The target is the bacterial large ribosomal subunit protein uL22.

Target sequence: MEEQDIISRAVSKYIRIAPQKCQLVADLIRERYVGEALTILRFSKKKKASSIVEKVLKSAIANAQQKVPNIDVDNLYISTIFVNHGPQMKRFRARAMGRAARIIKRTSHVLISLEERKGRA

Starting minibinder sequence: HEEEEEEEEEEEIMYLFLPIGMAFAIELAKKGEVDISEVLKAETEEEMYKAVSKIVKAHPDEFRKFLEELENQ

This is the structural model for those sequences.
């Protein structure tokens, strides 16, 4: 029953991006080898959902390399990617108009777990 | 309503096409239906966009199905 060998994980919390956008990116890369996922995310723009997910993925890869030196990155597989709703954040905008306006921003938490799957099956 | 939030969301949606199209191109390449050499050779965002768009336009029904499957997840 415990056949999965999770090698590493990475979490990013309080991401100022709506969970729906992060979830779309997560769905694109879920259950793929990290090489495919990085190719999918190759031209990610700064401060967009794909860029943030790419950063979490790269952190998980780095964590795996730290835990298992000489691990073959081509065998790293995204077994779990999970997007949760984070707290809403309230901010003041439009001070130049002499009135403060509150804006509610949604945030996300993203978790990625990697396992090693050798390409025999 | 508050102006900057809507602009940021529209920009985000526009930039999601590349990852979506790239995933679609990879799936077609796995089936042997398309050669993604041009996609892999792209050196700029514009070159990538053109290469991916060409693949999507050549397989419109499959792309529609891909999007539907993505939404159902």
């Amino acid at each position: 029953m415990e056949e999965q060998d999770i090698i590493s994980r990475a979490v990013s919390k309080y991401i100022r991006i709506a969970p729906q956008k992060c979830q779309l990116v997560a769905d694109l890369i879920r259950e793929r080898y990290v090489g495919e996922a990085l190719t999918i995310l190759r031209f990610s723009k700064k401060k967009k959902a794909s860029s943030i997910v790419e950063k979490v993925l790269k952190s998980a890869i780095a964590n795996a390399q730290q835990k298992v030196p000489n691990i073959d990155v081509d065998n790293l597989y995204i077994s779990t990617i999970f997007v949760n709703h984070g707290p809403q954040m309230k901010r003041f905008r439009a001070r130049a108009m002499g009135r403060a306006a509150r804006i509610i921003k949604r945030t996300s938490h993203v978790l990625i777990s990697l396992e090693e799957r050798k390409g025999r099956a | 309503h508050e102006e900057e939030e809507e602009e940021e969301e529209e920009e985000e949606i526009m930039y999601l096409f590349l990852p979506i199209g790239m995933a679609f191109a990879i799936e077609l390449a796995k089936k042997g239906e398309v050669d993604i050499s041009e996609v892999l050779k792209a050196e700029t965002e514009e070159e990538m966009y053109k290469a991916v768009s060409k693949i999507v336009k050549a397989h419109p029904d499959e792309f529609r199905k891909f999007l539907e499957e993505l939404e159902n997840q």

Every structure and every effect on binding described here comes from computation, not measurement.

## Positions 22 and 45

What happens when the starting binder takes Met22Val, in its first helix, and Glu45Pro, in its third? The pair is predicted to improve binding and becomes the reference, the best design so far. Val22 rests on target Thr39 and Ile40 as methionine did, while Pro45 trades a salt bridge with target Lys45 for packing against target Phe43. Proline's nonpolar ring may suit that aromatic neighbor, but contacts also change elsewhere, and neither mutation is tested alone.

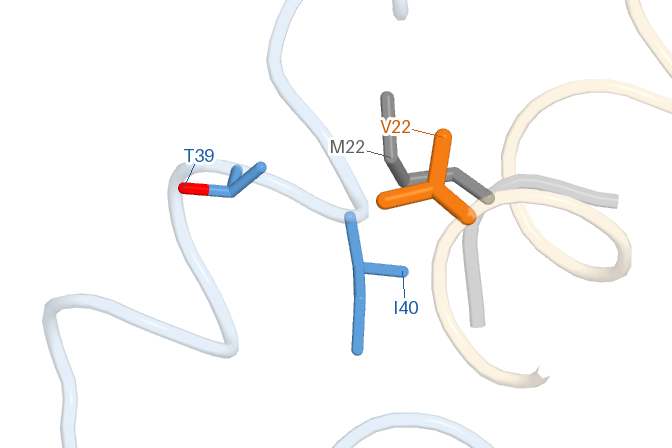
Met22Val beside target Thr39 and Ile40, with the old side chain gray, the new one orange and target residues blue. Only one of the repeated predictions is pictured each time, with dashes for its possible hydrogen bonds; the discussion ignores those that don't recur across predictions.

## Position 70

How does Leu70Pro, in the binder's fourth helix, fare? It is computed to be strongly unfavorable, so the reference stays. Leu70 lies against target Leu28, whereas the variant has no reliable placement on the target. Proline lacks the backbone NH that a helix uses for hydrogen bonding, so it may distort the helix as well as remove a hydrophobic contact.

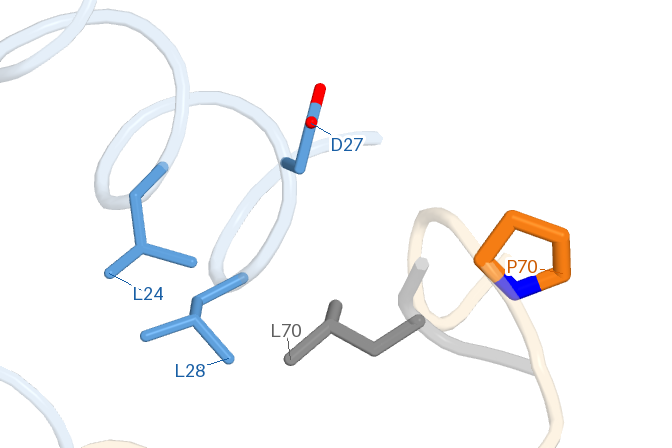
Leu70Pro laid onto the earlier pose, near target Leu24, Asp27 and Leu28.

## Positions 40 and 73

What about Leu40Ala, in the second helix, with Gln73Glu at the binder's C-terminus? This variant underperforms badly in silico and is dropped, with no trustworthy bound structure. In the reference, the backbone of Leu40 hydrogen-bonds to target Arg42, and Gln73 grazes target Asp27. Alanine could leave the helix less well supported, or glutamate could repel the aspartate; the two effects cannot be separated.

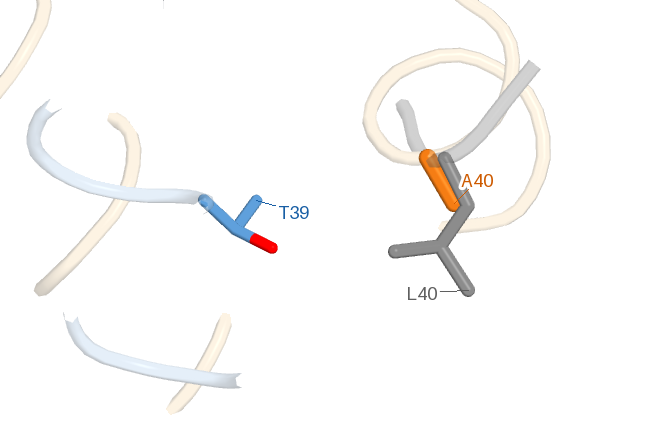
Leu40Ala near target Thr39.

## Positions 19 and 70

Now take Pro19Lys, in the first helix, with Leu70Phe: what follows? Affinity is expected to fall sharply, and neither is kept. Pro19 only brushes target Leu28 and Ile40, and Leu70 packs on the same leucine. The variant cannot be placed with confidence, perhaps because lysine brings charge to a greasy patch or because phenylalanine fits poorly there.

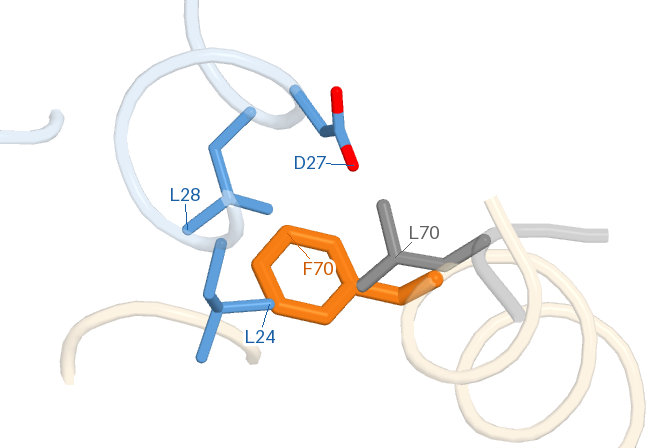
Leu70Phe superimposed on the earlier pose, with target Leu24, Asp27 and Leu28.

## Position 22

What does Val22Phe do on its own? It is predicted to impair binding severely, so valine stays. Methionine and valine both fit against target Thr39 and Ile40, but phenylalanine yields no dependable complex. The space probably accepts a small or flexible side chain more readily than a rigid ring.

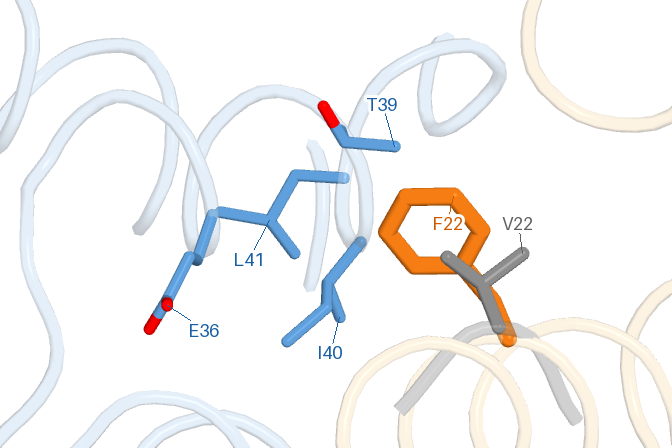
Val22Phe laid onto the earlier pose, beside target Glu36, Thr39, Ile40 and Leu41.

## Position 26

One helical turn along, what is the effect of Ile26Val? The mutation is computed to be highly unfavorable and is discarded. Ile26 packs against target Glu36, Thr39 and Ile40, while with valine the binding arrangement becomes uncertain. Valine is just one carbon smaller, which suggests that this site depends on isoleucine's full reach.

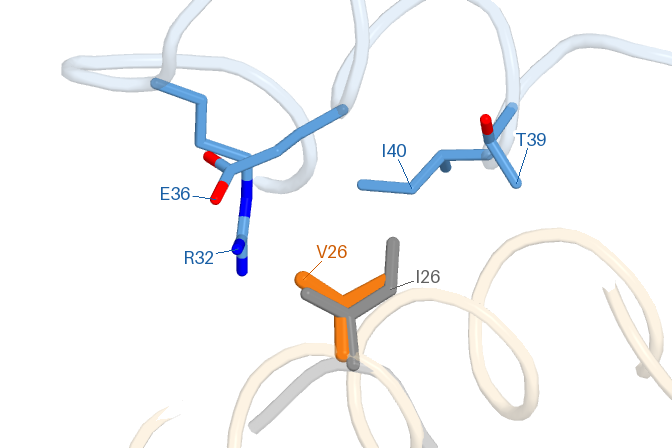
Ile26Val with target Arg32, Glu36, Thr39 and Ile40.

## Positions 8, 16 and 19

How does the binder respond to Glu8Tyr, in its acidic loop, plus Leu16Gln and Pro19Met in the first helix? The variant outperforms the reference in silico and replaces it. Position 8 has no stable target contact before or after. Gln16 settles on target Leu24, which leucine hardly reached, and Met19 turns proline's glancing contact into packing on target Val25, Ile40 and Ser50. A flexible nonpolar chain filling that patch is a plausible explanation, though the three mutations share the credit.

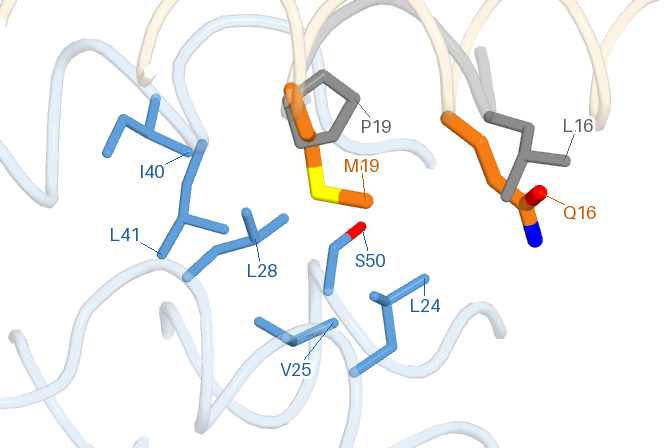
Pro19Met and Leu16Gln among target Leu24, Val25, Leu28, Ile40 and Ser50.

## Positions 12 and 40

What comes of Glu12Asp, just before the first helix, together with Leu40Glu? They are expected to enhance affinity, and both are carried forward. The shorter acid at binder position 12 switches its salt bridge from target Lys21 to Lys48. Glu40 preserves the backbone hydrogen bond to target Arg42, so leucine is not essential there. Binder Val39 and Met48 also engage that arginine, and binder Tyr15 gains target Phe43. Closer seating around Arg42 and Phe43 may account for the gain.

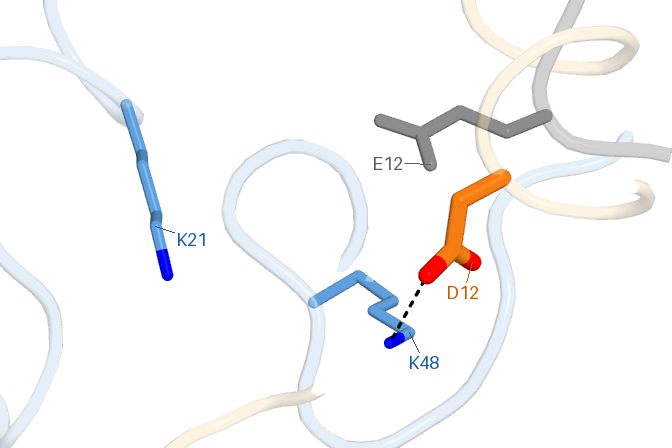
Glu12Asp with target Lys21 and Lys48.

## Positions 2 and 70

Where do Glu2Lys, in the binder's N-terminal strand, and Leu70Met lead? Predicted binding is essentially unchanged, and the reference is retained. Neither residue at position 2 holds a lasting target contact, and Met70 covers target Leu28 as leucine did. Unlike proline, methionine is a helix-friendly, flexible stand-in for leucine, which probably explains the tolerance.

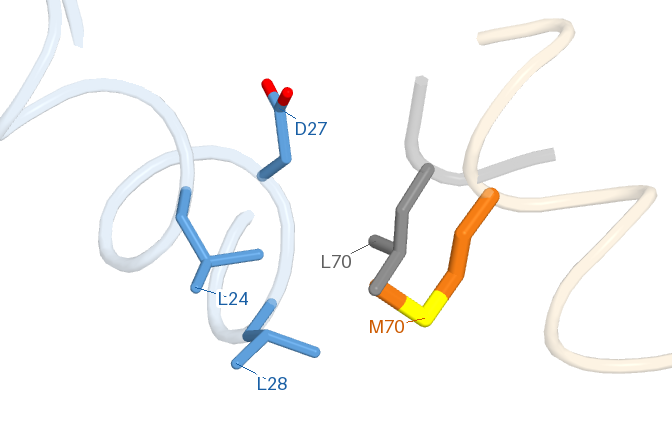
Leu70Met near target Leu24, Asp27 and Leu28.

## Positions 2, 8 and 20

What if Glu2Tyr and Tyr8Trp are combined with Ile20Val in the first helix? The computed effect is neutral, and none is adopted. Tyr2 finds target Arg102, Trp8 packs on target Ile17 where tyrosine merely skimmed target Lys21, and Val20 keeps isoleucine's contact with target Leu28. Meanwhile binder Asp12 loses its salt bridge to target Lys48. Gains and losses may cancel: new contacts do not guarantee a better design.

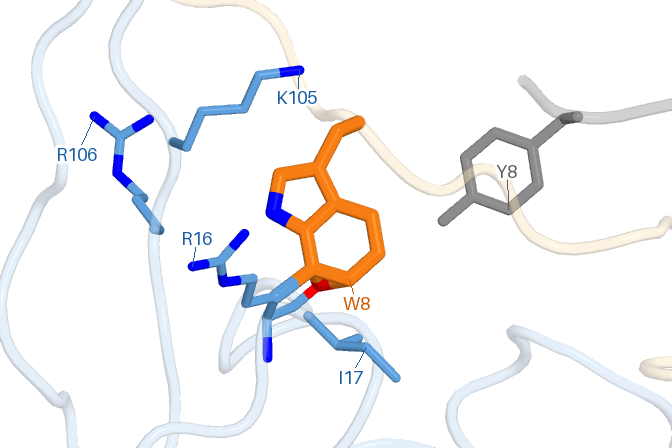
Tyr8Trp, with the old binder laid onto the new pose, near target Arg16, Ile17, Lys105 and Arg106.

## Positions 19 and 45

How does Met19Ala fare alongside Pro45Glu, which restores the starting residue? Together they are predicted to impair binding greatly and are rejected. Ala19 gives up methionine's packing on target Val25, Ile40 and Ser50, leaving only faint contacts, while Glu45 still lies on target Phe43. The binder shifts, and its Met48 leaves target Arg42. An underfilled patch at position 19 is the likelier cause, although the glutamate may contribute.

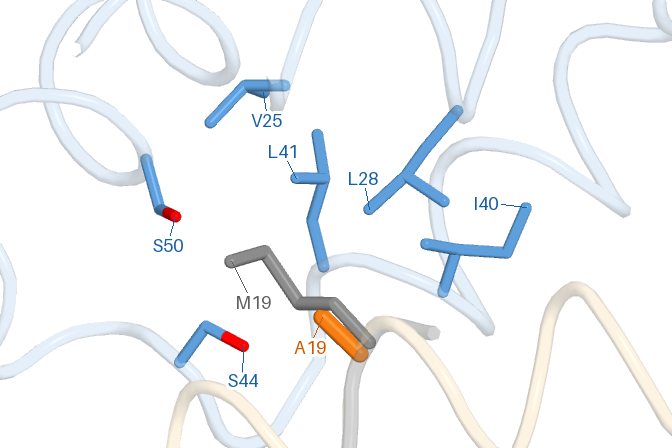
Met19Ala amid target Val25, Leu28, Ile40, Ser44 and Ser50.

## Positions 16, 42 and 43

What results from Gln16Leu with Ala42Trp and Glu43Ile, both in the loop after the second helix? The variant underperforms by a wide margin in silico and is set aside. Leu16 still packs on target Leu24, Trp42 retains the backbone hydrogen bond to target Arg42, and Ile43, like glutamate, scarcely meets target Phe43. Binder Val39 even gains target Thr39. The contacts do not explain this result.

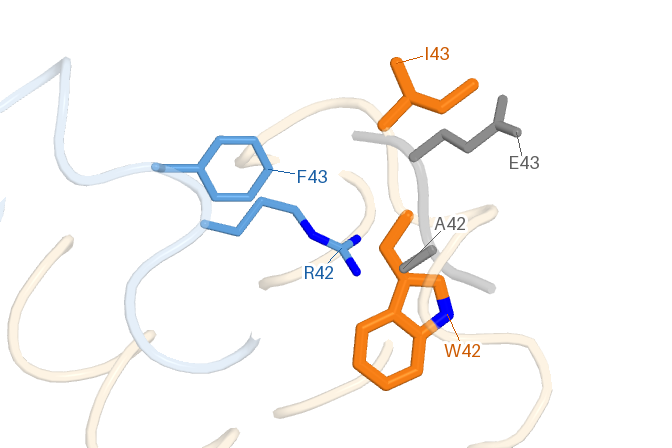
Ala42Trp and Glu43Ile beside target Arg42 and Phe43.

## Positions 15, 19 and 43

And Tyr15Leu and Met19Trp in the first helix, joined by Glu43Ala? These are expected to reduce affinity markedly, leaving the reference in place. Leu15 hardly reaches target Phe43 and Lys45, on which tyrosine packed. Trp19 keeps target Val25 and Ser50 but exchanges Ile40 for Leu24, and position 43 remains marginal. The salt bridge from binder Asp12 also disappears. Leucine may be too short at 15, or tryptophan too bulky at 19.

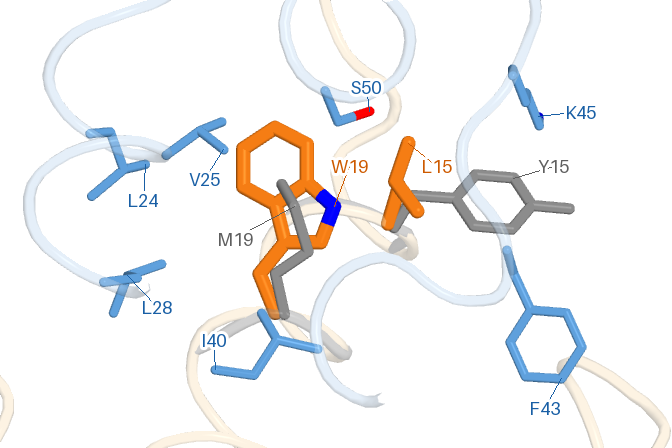
Met19Trp and Tyr15Leu with target Leu24, Val25, Ile40, Phe43, Lys45 and Ser50.

## Positions 11 and 15

What is the outcome of Glu11Ile, in the acidic loop, with Tyr15Trp? The combination is computed to be very unfavorable and is not kept. Ile11 packs on target Lys21, where glutamate had no persistent partner. Trp15 holds target Phe43 but moves from Lys45 to Lys47. The binder repositions, its Asp12 losing target Lys48 and its Met19 losing target Ser50. Either the larger ring or the new hydrophobic contact could be displacing it.

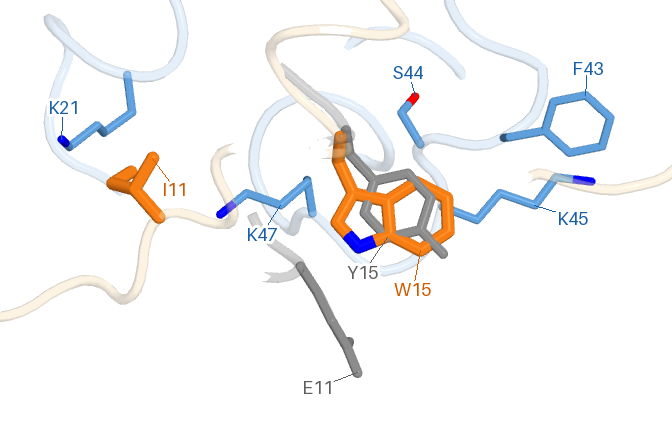
Tyr15Trp and Glu11Ile near target Lys21, Phe43, Lys45 and Lys47.

## Positions 6 and 23

How do Glu6Gln, in the same loop, and Ala23Leu, in the first helix, turn out? They are predicted to impair binding heavily, and both are abandoned. In the reference, Glu6 lightly touches target Arg16 and Lys47, and Ala23 sits against target Ile40; the variant has no credible docked position. Leucine may overcrowd a space sized for a methyl group, though losing a negative charge near basic residues could also matter.

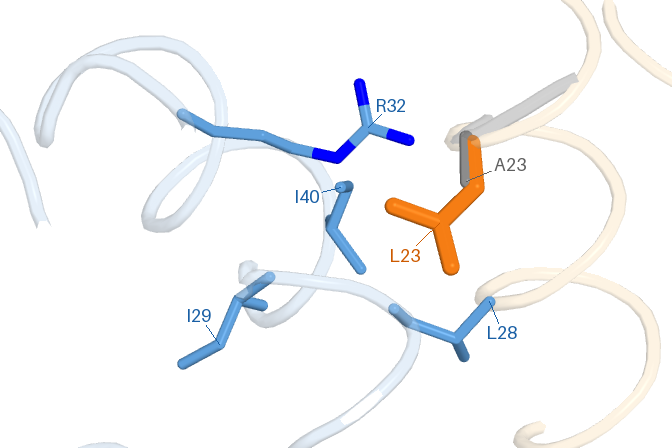
Ala23Leu laid onto the earlier pose, among target Leu28, Ile29, Arg32 and Ile40.

## Position 7

What does Glu7Tyr alone do in the acidic loop? It is expected to enhance affinity, making this variant the reference. Glutamate had no consistent target contact, but Tyr7 packs on target Arg16 and Lys47 and forms a backbone hydrogen bond with that arginine. Further along, binder His1 and Glu3 pair with the backbone of target Arg102, and binder Glu2 packs on target Ile104.

Aromatic rings lie well against long basic side chains, so tyrosine may anchor the loop and help the strand align. The gain comes despite binder Asp12 losing target Lys48 and binder Met19 losing target Ser50.

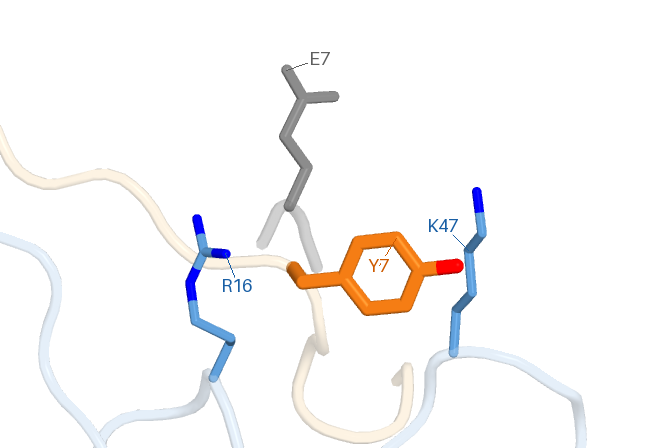
Glu7Tyr, with the old binder laid onto the new pose, beside target Arg16 and Lys47.

## Positions 11 and 20

What happens with Glu11Ala and Ile20Leu? The variant underperforms substantially in silico, so the reference holds. Glu11 by now packs on target Lys48 and hydrogen-bonds to target Ser50, and alanine keeps neither contact. Leu20 retains target Leu28 but loses Leu24. The pose changes, and the binder's N-terminus loses contacts with target Arg95, Arg102 and Ile104. Glu11 may help hold that segment in place, but its role is not isolated from the change at 20.

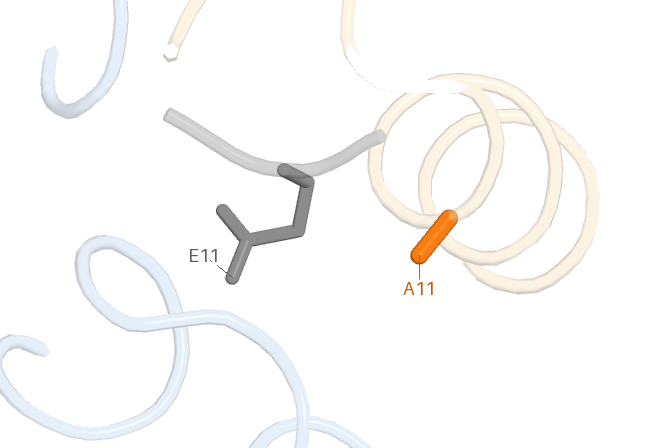
Glu11Ala, with the old binder laid onto the new pose and no target residue close enough to be drawn.

## What the predictions favor

The best design overall is the Glu7Tyr variant, which also carries Glu8Tyr, Glu12Asp, Leu16Gln, Pro19Met, Met22Val, Leu40Glu and Glu45Pro. It far outperforms the starting binder in silico, and its interface is modelled with confidence.

Final sequence: HEEEEEYYEEEDIMYQFLMIGVAFAIELAKKGEVDISEVEKAETPEEMYKAVSKIVKAHPDEFRKFLEELENQ

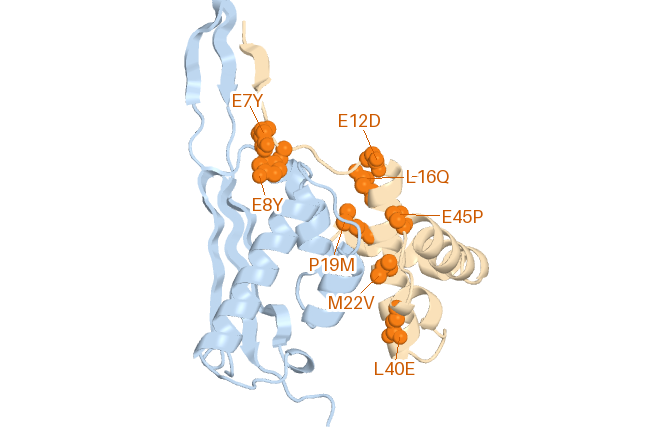
The final complex, with the target pale blue, the binder pale orange and side chains that differ from the start as orange spheres.

The predictions favor closely fitted nonpolar side chains over target Leu24, Val25, Leu28 and Ile40. On the binder, that means methionine at 19, isoleucine at 20, valine at 22, alanine at 23, isoleucine at 26, and leucine or methionine at 70. Around target Arg42, Phe43 and Lys45, they favor binder Tyr15, Pro45 and Met48, with backbone hydrogen bonds from the end of the second helix.

The target's basic surface suits an acidic strand and loop with aromatic anchors. Binder Glu2 through Glu5 form salt bridges with target Arg93, Arg95, Arg102 and Arg106, binder Tyr7 and Tyr8 lie along target residues 15 to 17 and Lys47, and binder Glu11 holds target Ser50.

The clearest things to avoid are phenylalanine at binder position 22, valine at 26 and proline at 70. Evidence from combined mutations also argues, less firmly, against replacing Glu11 or Tyr15, putting a charged, tiny or very bulky residue at 19, enlarging Ala23, or adding hydrophobic bulk at 42 and 43.